# An antibody Fv against a DUF6894 domain-containing protein

The target was a DUF6894 domain-containing protein from Pseudomonadota: MPRYFFHTQIGEDVISDPTGIELRDPDAAWEAARETIRAALRHPQDQARLMTACLVVADADGEVVLEFPFSEAVALPADGTPTRH

The starting Fv, with its heavy (HC) and light (LC) chains each numbered sequentially: VH: DVQLQESGPSLVKPSQTLSLTCSVTGDSIDSSRQSWIRKFPGNRLEYMGYVRSGGATYYNPSLKSRISITRDTSKNQYYLDLNSVTTEDTATYYCANYFVIYWGQGTLVTVSA VL: DIVLTQSPATLSVTPGNSVSLSCRASQSPFRMLHWYQQKSHESPRLLIKYSDVLASGIPSRFRGRGRGTRFRLSINSVETEDFGMYFCQQLVGRNYTFGGGTKLEIK

The predicted pose of the binder on its target:
Amino acid sequence: MPRYFFHTQIGEDVISDPTGIELRDPDAAWEAARETIRAALRHPQDQARLMTACLVVADADGEVVLEFPFSEAVALPADGTPTRH
Amino acid sequence: DVQLQESGPSLVKPSQTLSLTCSVTGDSIDSSRQSWIRKFPGNRLEYMGYVRSGGATYYNPSLKSRISITRDTSKNQYYLDLNSVTTEDTATYYCANYFVIYWGQGTLVTVSA
Amino acid sequence: DIVLTQSPATLSVTPGNSVSLSCRASQSPFRMLHWYQQKSHESPRLLIKYSDVLASGIPSRFRGRGRGTRFRLSINSVETEDFGMYFCQQLVGRNYTFGGGTKLEIK
């Protein structure tokens, strides 16, 4: 299974993911990115700072495959978005 | 709530630099990606590149070293410079932000001798 | 770069009928795919974000679907204000490419 790395970019700073996660397909990677953002925002003291952050998802070759703004991922409606269980 | 407005010349001569300004209201340009897109005659859209928080840029390889995107956070503006234009650069130029969610009104730039 | 191929290039429809527009990606853009409407002399208007999320203020007759490499925009009961150009855009990597567009015109 492909391995994806979930880095957090806040301005010029990057919080790197040194381990990554093996995920079956791009759909699973999208859901993992969304959940990573939601998990990070569960800590209220971080919310103001993280709302300007972007999740940078890279593959094993280091290529950026998607960049997901925290503010957009949090704003997506749970009821209106098809998800796998 | 977020509004973007392009400004700059509508006519540019070949070999000159096309320079445009995007003025943003309703949000800080430091909170999202600030993009330039152009639409050619014939309805083809081309993503030109962005500048993001911290000042890092990305440029479409088709434009290579001809393009520069800069910003001034104190004015909440960002800019497009496109060097060495030809008639093939005639297009409507749009600024956009938040990963191309909010768009400006667009400005037609004609490159003609 | 991901190439987006939209079909058909032109679609003629009588108001009141329903249509479906196709966008095919050369490789999966995950669900980072937006749909826009552009009428003559206007800027693009966001209809659908992230494959299937209706944008704010957009009528529910618009519906996005798709995952993998195949995406569709449906318009149920086309209204006269719906005629114009429709574009898909992918936002994977850093080069956020567009499809070639579908022109929706009155039959």
């Amino acid at each position: 299974m492909p391995r994806y790395f979930f880095h957090t970019q806040i301005g010029e700073d990057v919080i790197s993911d040194p381990t990554g996660i093996e995920l079956r397909d791009p759909d699973a990677a999208w859901e993992a990115a969304r959940e990573t953002i939601r998990a990070a925002l569960r800590h209220p003291q971080d919310q103001a700072r993280l709302m300007t952050a972007c999740l940078v998802v890279a593959d094993a070759d280091g290529e950026v495959v998607l960049e997901f703004p925290f503010s957009e991922a949090v704003a997506l409606p749970a009821d209106g978005t098809p998800t796998r269980h | 709530d977020v509004q973007l407005q392009e400004s700059g010349p509508s006519l540019v001569k070949p070999s000159q630099t096309l320079s445009l300004t995007c003025s943003v209201t309703g949000d800080s340009i430091d909170s999202s990606r600030q993009s330039w897109i152009r639409k050619f005659p014939g309805n083809r859209l081309e993503y030109m590149g962005y500048v993001r928080s911290g000042g890092a840029t990305y440029y479409n390889p088709s434009l290579k070293s001809r393009i520069s995107i800069t910003r001034d956070t104190s004015k909440n503006q960002y800019y497009l410079d496109l060097n060495s234009v030809t008639t093939e650069d005639t297009a409507t130029y749009y600024c956009a932000n938040y990963f191309v969610i909010y768009w400006g009104q667009g400005t037609l730039v004609t490159v003609s001798a | 770069d991901i190439v987006l191929t939209q079909s058909p290039a032109t679609l003629s429809v009588t108001p009141g009928n329903s249509v479906s527009l196709s966008c095919r990606a050369s490789q999966s853009p995950f669900r980072m795919l937006h749909w826009y409407q552009q009428k003559s002399h206007e800027s693009p208007r966001l209809l659908i974000k992230y494959s299937d999320v209706l944008a704010s203020g957009i009528p529910s007759r618009f519906r996005g679907r798709g995952r993998g490499t195949r995406f569709r925009l449906s318009i149920n009961s086309v209204e006269t204000e719906d005629f114009g150009m429709y574009f898909c855009q992918q936002l994977v990597g850093r080069n956020y490419t567009f499809g070639g567009g579908t022109k929706l015109e009155i039959k």

All complex structures, and the binding effects judged from them, were computed rather than measured.

## The light-chain loops around target P26 and V65

Bearing the LC R94F replacement, the first design was predicted to bind far less strongly than the starting Fv. This CDR-L3 arginine had no steady partner on the target, yet with phenylalanine in its place the Fv could not be positioned reliably. The contacts did not explain so large a loss, and the arginine stayed.

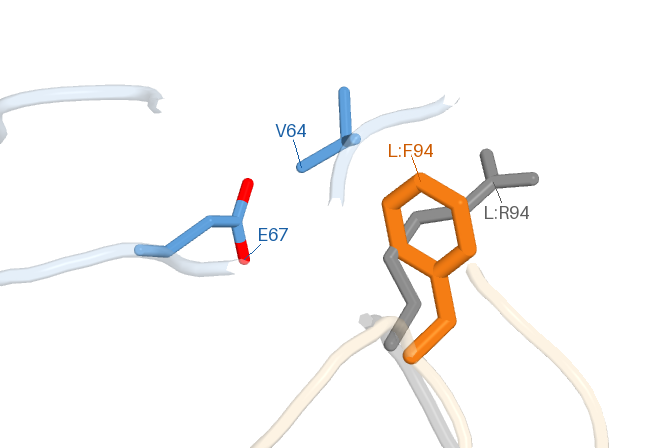
LC R94F is shown with target V64 and E67, with the old side chain in gray, the new one in orange and the target residues in blue. Here and below, any dashes link polar atoms that lie close in one sampled model; only those that persist from model to model count as bonds in the text.

Applied to the starting Fv, LC V92L was predicted to benefit binding. The valine, also in CDR-L3, had rested against target V65, whereas the longer leucine reached target P26, and the whole pose shifted. LC S28 left target P26 and LC F30 left target A29 and V65, but the heavy chain gained ground: HC S31 met target T52, while HC R33 hydrogen-bonded to target Q9 and HC R52 lay against it. The extra carbon may have helped by reseating the Fv as much as through its own contact. This became the best design so far.

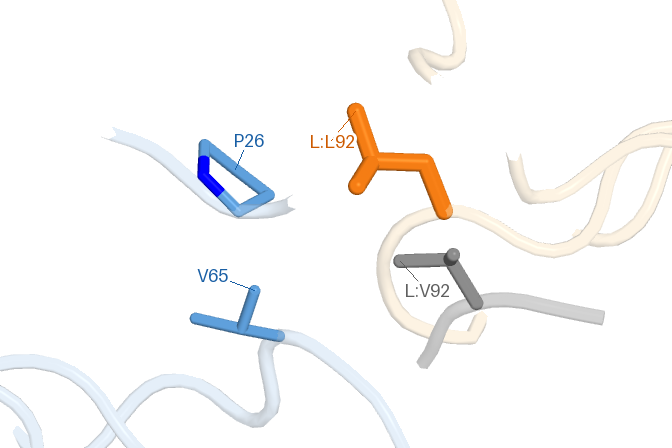
LC V92L is shown with target P26 and V65.

For binding to the target, adding LC F30I was computed to be strongly detrimental. In the shifted pose, the CDR-L1 phenylalanine lay across target D25, P26 and D27, and with isoleucine no convincing arrangement of the complex emerged. Aromatic rings stack well on proline, and a branched aliphatic side chain probably could not supply the same flat face. The replacement was dropped.

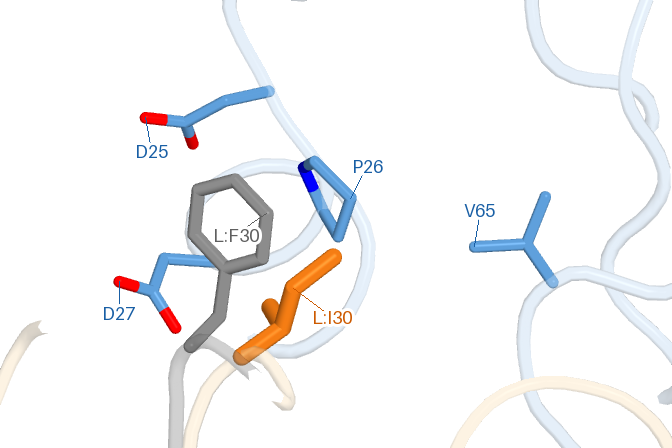
LC F30I, laid onto the earlier design's pose, is shown with target D25, P26, D27 and V65.

## The contacts at target P69, Q9 and D25 to D27

HC F99L probably improved binding, according to the prediction. The CDR-H3 phenylalanine had touched target E67 and P69, and leucine kept only the proline. LC V53 picked up target P77, while HC R33 and HC R52 lost their contacts with target Q9 and LC Y96 lost a hydrogen bond to target E67. That exchange did not obviously account for a gain, although it suggested that a smaller hydrophobic side chain was enough here. The leucine joined LC L92 in the best design so far.

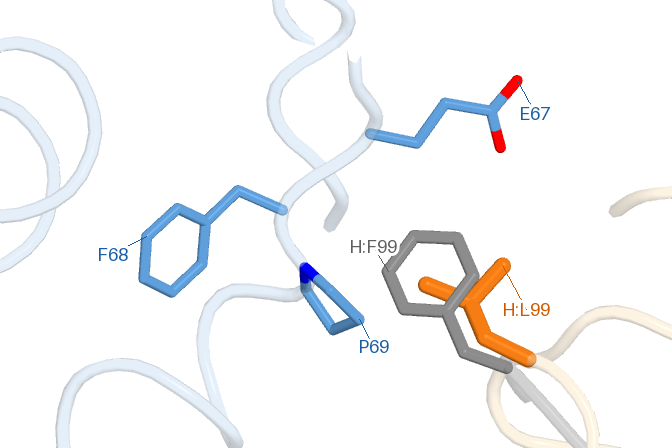
HC F99L is shown with target E67, F68 and P69.

Made together, HC S53A and LC F30Y increased the Fv's predicted affinity. In CDR-H2, the serine had only grazed target Q9 and G11, and alanine settled against Q9. The tyrosine covered target D25, P26 and D27 just as phenylalanine had. Farther away, LC R94 formed a salt bridge with target E63, and LC R63 came against target R84, an awkward meeting of like charges. Neither replacement was tried alone, so the credit could not be divided. Both were carried forward.

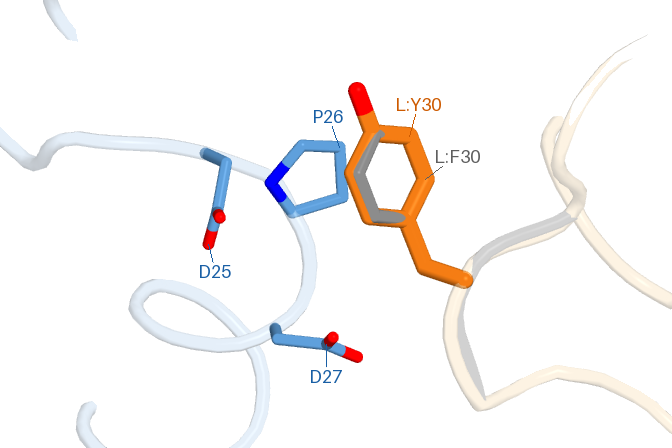
LC F30Y is shown with target D25, P26 and D27.

## CDR-L2 and CDR-L3

With LC Y50M, the Fv was modelled as binding far less strongly than the best design so far. The CDR-L2 tyrosine had spanned target W30, E72 and L76, and methionine held only W30. The pose shifted, and although HC S31 and HC R33 found new hydrogen bonds, HC R33 lost its salt bridge to target E67, and both HC Y98 and HC L99 came off target P69. A rigid ring lying between two target helices plausibly braced the interface in a way that a flexible chain could not. The tyrosine was kept.

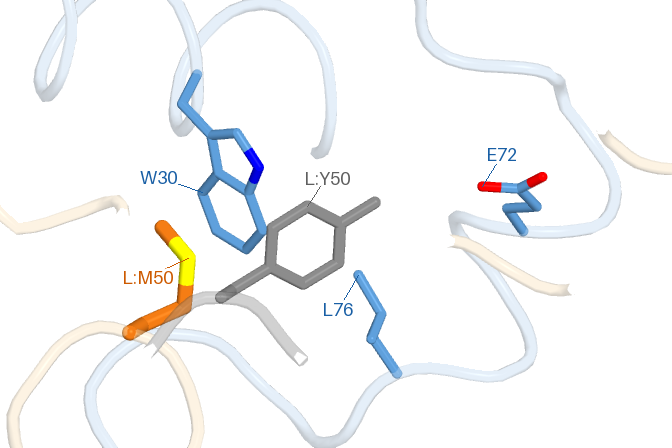
LC Y50M is shown with target W30, E72 and L76.

Applied to the best design so far, the reversion LC L92V was predicted to be very detrimental to binding. Leucine had been in contact with target P26, while valine merely brushed target V65. HC Y98 also lost its packing against target P69, as did LC K49 and LC Y50 against target E72. The same preference had now appeared in both directions, suggesting that leucine's reach helped to seat distant parts of the Fv. Leucine stayed.

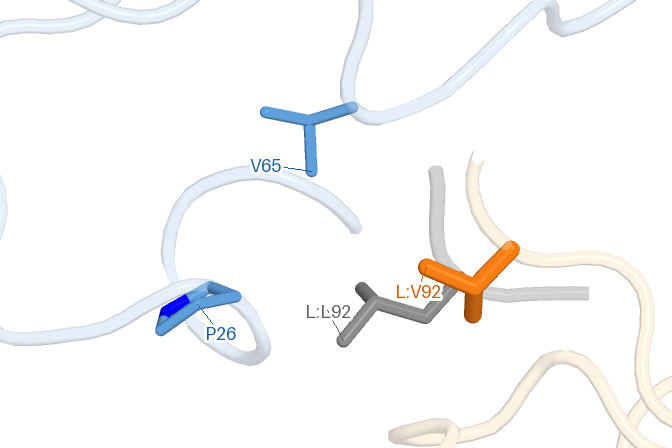
LC L92V is shown with target P26 and V65.

For predicted binding, LC R94H was about neutral. Histidine kept the arginine's contact with target V64 but gave up the salt bridge to target E63. HC R52 lost its bridge to target E67, and the like-charge pairing of LC R63 with target R84 also disappeared, perhaps in partial compensation. The E63 bridge thus seemed dispensable, as surface ion pairs often are, but histidine offered no advantage and was not adopted.

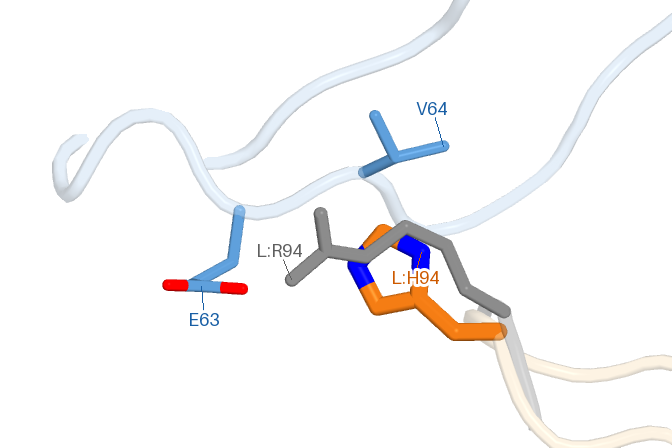
LC R94H is shown with target E63 and V64.

## The heavy-chain edge near target T52 and E12

HC S31N probably impaired binding, as modelled. Both the CDR-H1 serine and the asparagine sat against target T52. The differences lay far away, where LC R94 lost its salt bridge to target E63 and the charge of LC R63 moved away from target R84. Since the preceding design had tolerated both changes, the contacts gave no clear reason for the decline. Serine was retained.

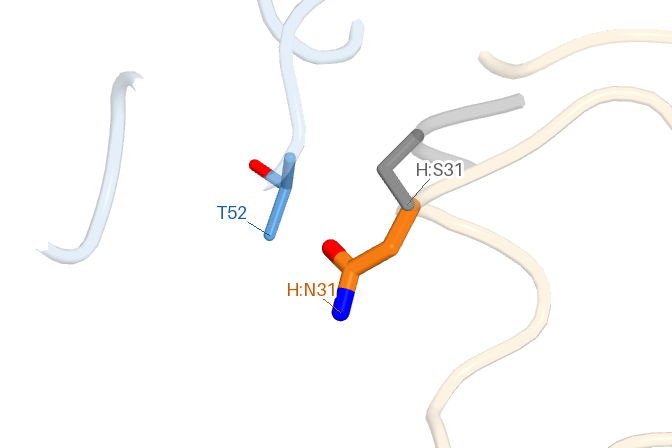
HC S31N is shown with target T52.

Within CDR-H2, the HC G54N replacement increased the computed affinity. Glycine had only skimmed target Q9, G11 and E12, whereas asparagine lay against E12. Around it, framework residue HC T73 gained a hydrogen bond to target E12, and HC S31 gained hydrogen bonds to the backbone of target G11 and T52. LC R63 also parted from target R84. A small polar side chain seemed to suit this acidic loop, possibly steadying it so that neighbouring groups could pair up. This became the best design so far.

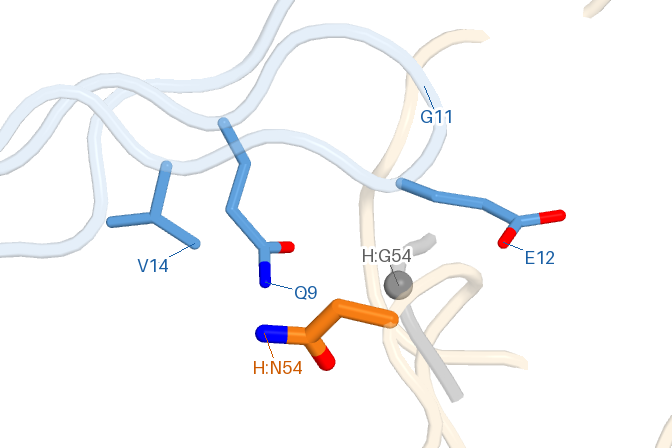
HC G54N is shown with target Q9, G11, E12 and V14.

## The surfaces around target P26 and E67

Bearing LC Y30L, the Fv was expected to bind much less strongly. The tyrosine had covered target D25, P26 and D27, and with leucine the prediction gave no trustworthy placement. Isoleucine had fared the same way, while phenylalanine and tyrosine both made these contacts. The likely requirement was therefore an aromatic face, which hydrophobicity alone could not replace. The tyrosine remained.

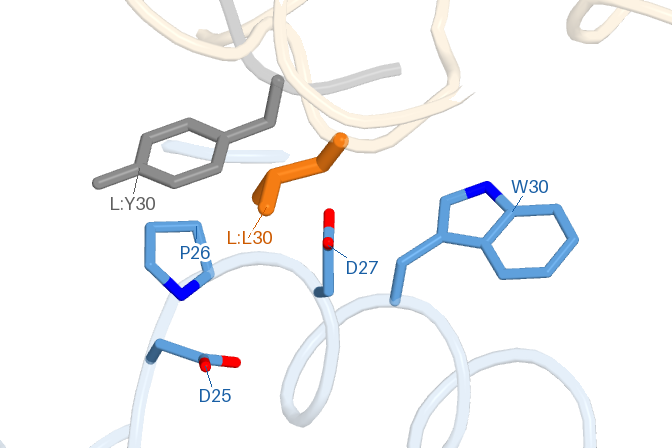
LC Y30L is shown with target D25, P26, D27 and W30.

Applied together, HC R33I and HC R52P were predicted to be detrimental to binding. Both arginines had formed salt bridges with target E67, and HC R52 had also leaned on target Q9 and V56. Isoleucine scarcely reached E67, and proline had no lasting contact. HC Y50 and HC Y98 supplied new hydrogen bonds to target E67, but those recently gained by HC S31 and HC T73 were lost. Removing the positive charge around the glutamate was a likely cause, although proline might also have distorted CDR-H2, and the two replacements could not be judged separately. Neither was kept.

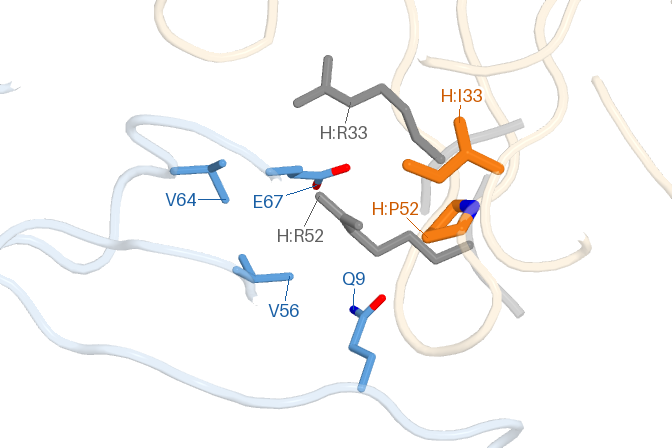
HC R33I and HC R52P are shown with target Q9, V56, V64 and E67.

For modelled binding, LC L92T was detrimental. Leucine by now touched both target P26 and V65, and threonine made only a glancing contact with V65. As the pose shifted, LC S28 returned to target P26, LC Y30 traded target D25 for Y4, and the heavy chain lost hydrogen bonds to target G11 and E12. Like valine, threonine is short and branches close to the backbone, so it probably could not fill the same space. Leucine was retained.

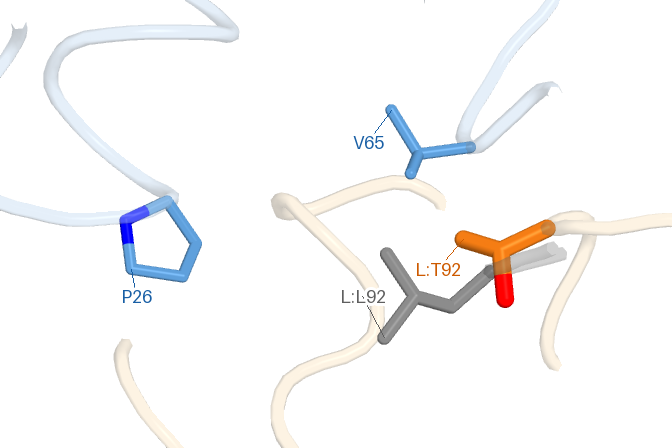
LC L92T is shown with target P26 and V65.

## CDR-H1 beside target T52

HC S31N, this time in the presence of HC N54, probably made little difference to predicted binding. Serine had touched target Q9 and hydrogen-bonded to the backbone of target G11 and T52. Asparagine concentrated on T52, resting against it and bonding to its backbone. The earlier penalty did not recur, which suggested that its cost depended on the surrounding loops. With nothing gained, serine stayed.

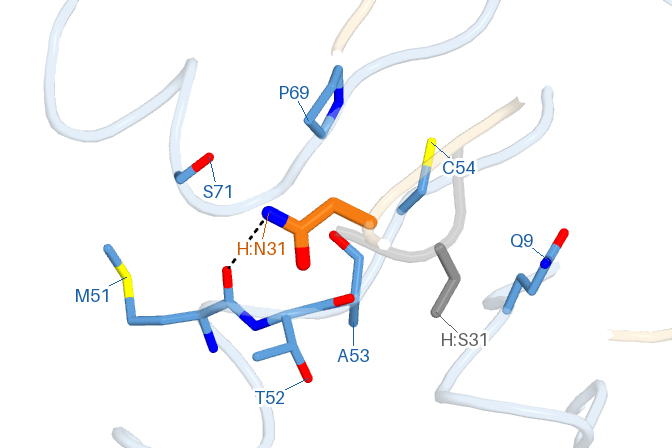
HC S31N is shown with target Q9, M51, T52, A53, C54, P69 and S71.

In the same loop, HC D30S left the expected affinity about unchanged. The aspartate had lain against target T52, and serine found no regular partner, with the other contacts undisturbed. That contact apparently contributed little. The best design so far kept its aspartate.

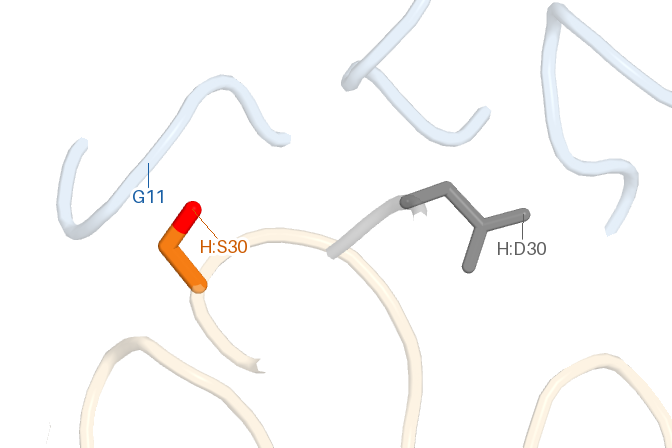
HC D30S is shown with target G11, with the old binder laid onto the new pose.

## CDR-L3 beside target E63 and V64

Bearing LC R94Y, the Fv was predicted to bind with much the same strength. Tyrosine exchanged the salt bridge to target E63 for a hydrogen bond, lay against both E63 and V64, and bonded to the V64 backbone. Meanwhile, HC R33 lost its packing against target E67 and LC L92 left target P26, so gains and losses may have cancelled. Because both histidine and tyrosine were tolerated, a ring alone could not explain the result for phenylalanine, which had been tried only in the starting Fv. Arginine was kept.

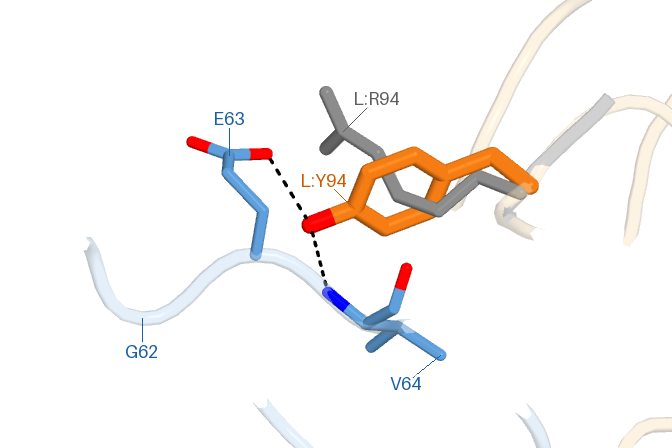
LC R94Y is shown with target G62, E63 and V64.

## The whole interface

The best design overall carried HC S53A, G54N and F99L together with LC F30Y and V92L. It was predicted to bind far better than the starting Fv, and its interface was modelled with confidence.

Its sequence was: VH: DVQLQESGPSLVKPSQTLSLTCSVTGDSIDSSRQSWIRKFPGNRLEYMGYVRANGATYYNPSLKSRISITRDTSKNQYYLDLNSVTTEDTATYYCANYLVIYWGQGTLVTVSA VL: DIVLTQSPATLSVTPGNSVSLSCRASQSPYRMLHWYQQKSHESPRLLIKYSDVLASGIPSRFRGRGRGTRFRLSINSVETEDFGMYFCQQLLGRNYTFGGGTKLEIK

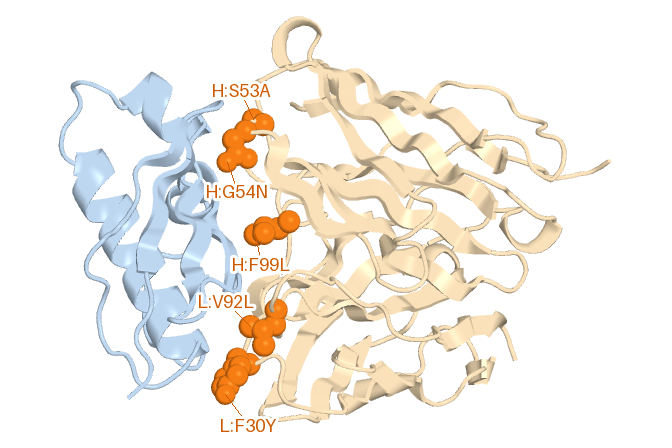
The final complex is shown with the target in pale blue, the binder in pale orange and the side chains that differ from the start as orange spheres.

On the light chain, the predictions favored an aromatic ring at LC 30 over target D25 to D27, tyrosine at LC 50 across target W30, E72 and L76, and leucine at LC 92 between target P26 and V65. Beside these, LC G93 paired backbone to backbone with target V65, and LC M32 touched target W30, although neither was varied.

On the heavy chain, they favored leucine over phenylalanine at HC 99, next to HC Y98 on target P69, and asparagine over glycine at HC 54, against target E12. Serine at HC 31 bonded to the target backbone and did at least as well as asparagine. Alanine at HC 53 was supported only as part of a pair.

The modelled interface also met the target's acidic residues with positive charge. HC R33 and HC R52 converged on target E67, and the predictions favored keeping that pair. Never varied, but following the same pattern, were HC R71 at target E12, LC R31 at target D27 and E31, and LC K49 at target E72. There was more freedom at HC 30, which accepted serine, and at LC 94, which accepted histidine or tyrosine.

The predictions argued against isoleucine or leucine at LC 30, methionine at LC 50, short branched side chains at LC 92, replacing both arginines around target E67 and, at least in the starting Fv, phenylalanine at LC 94.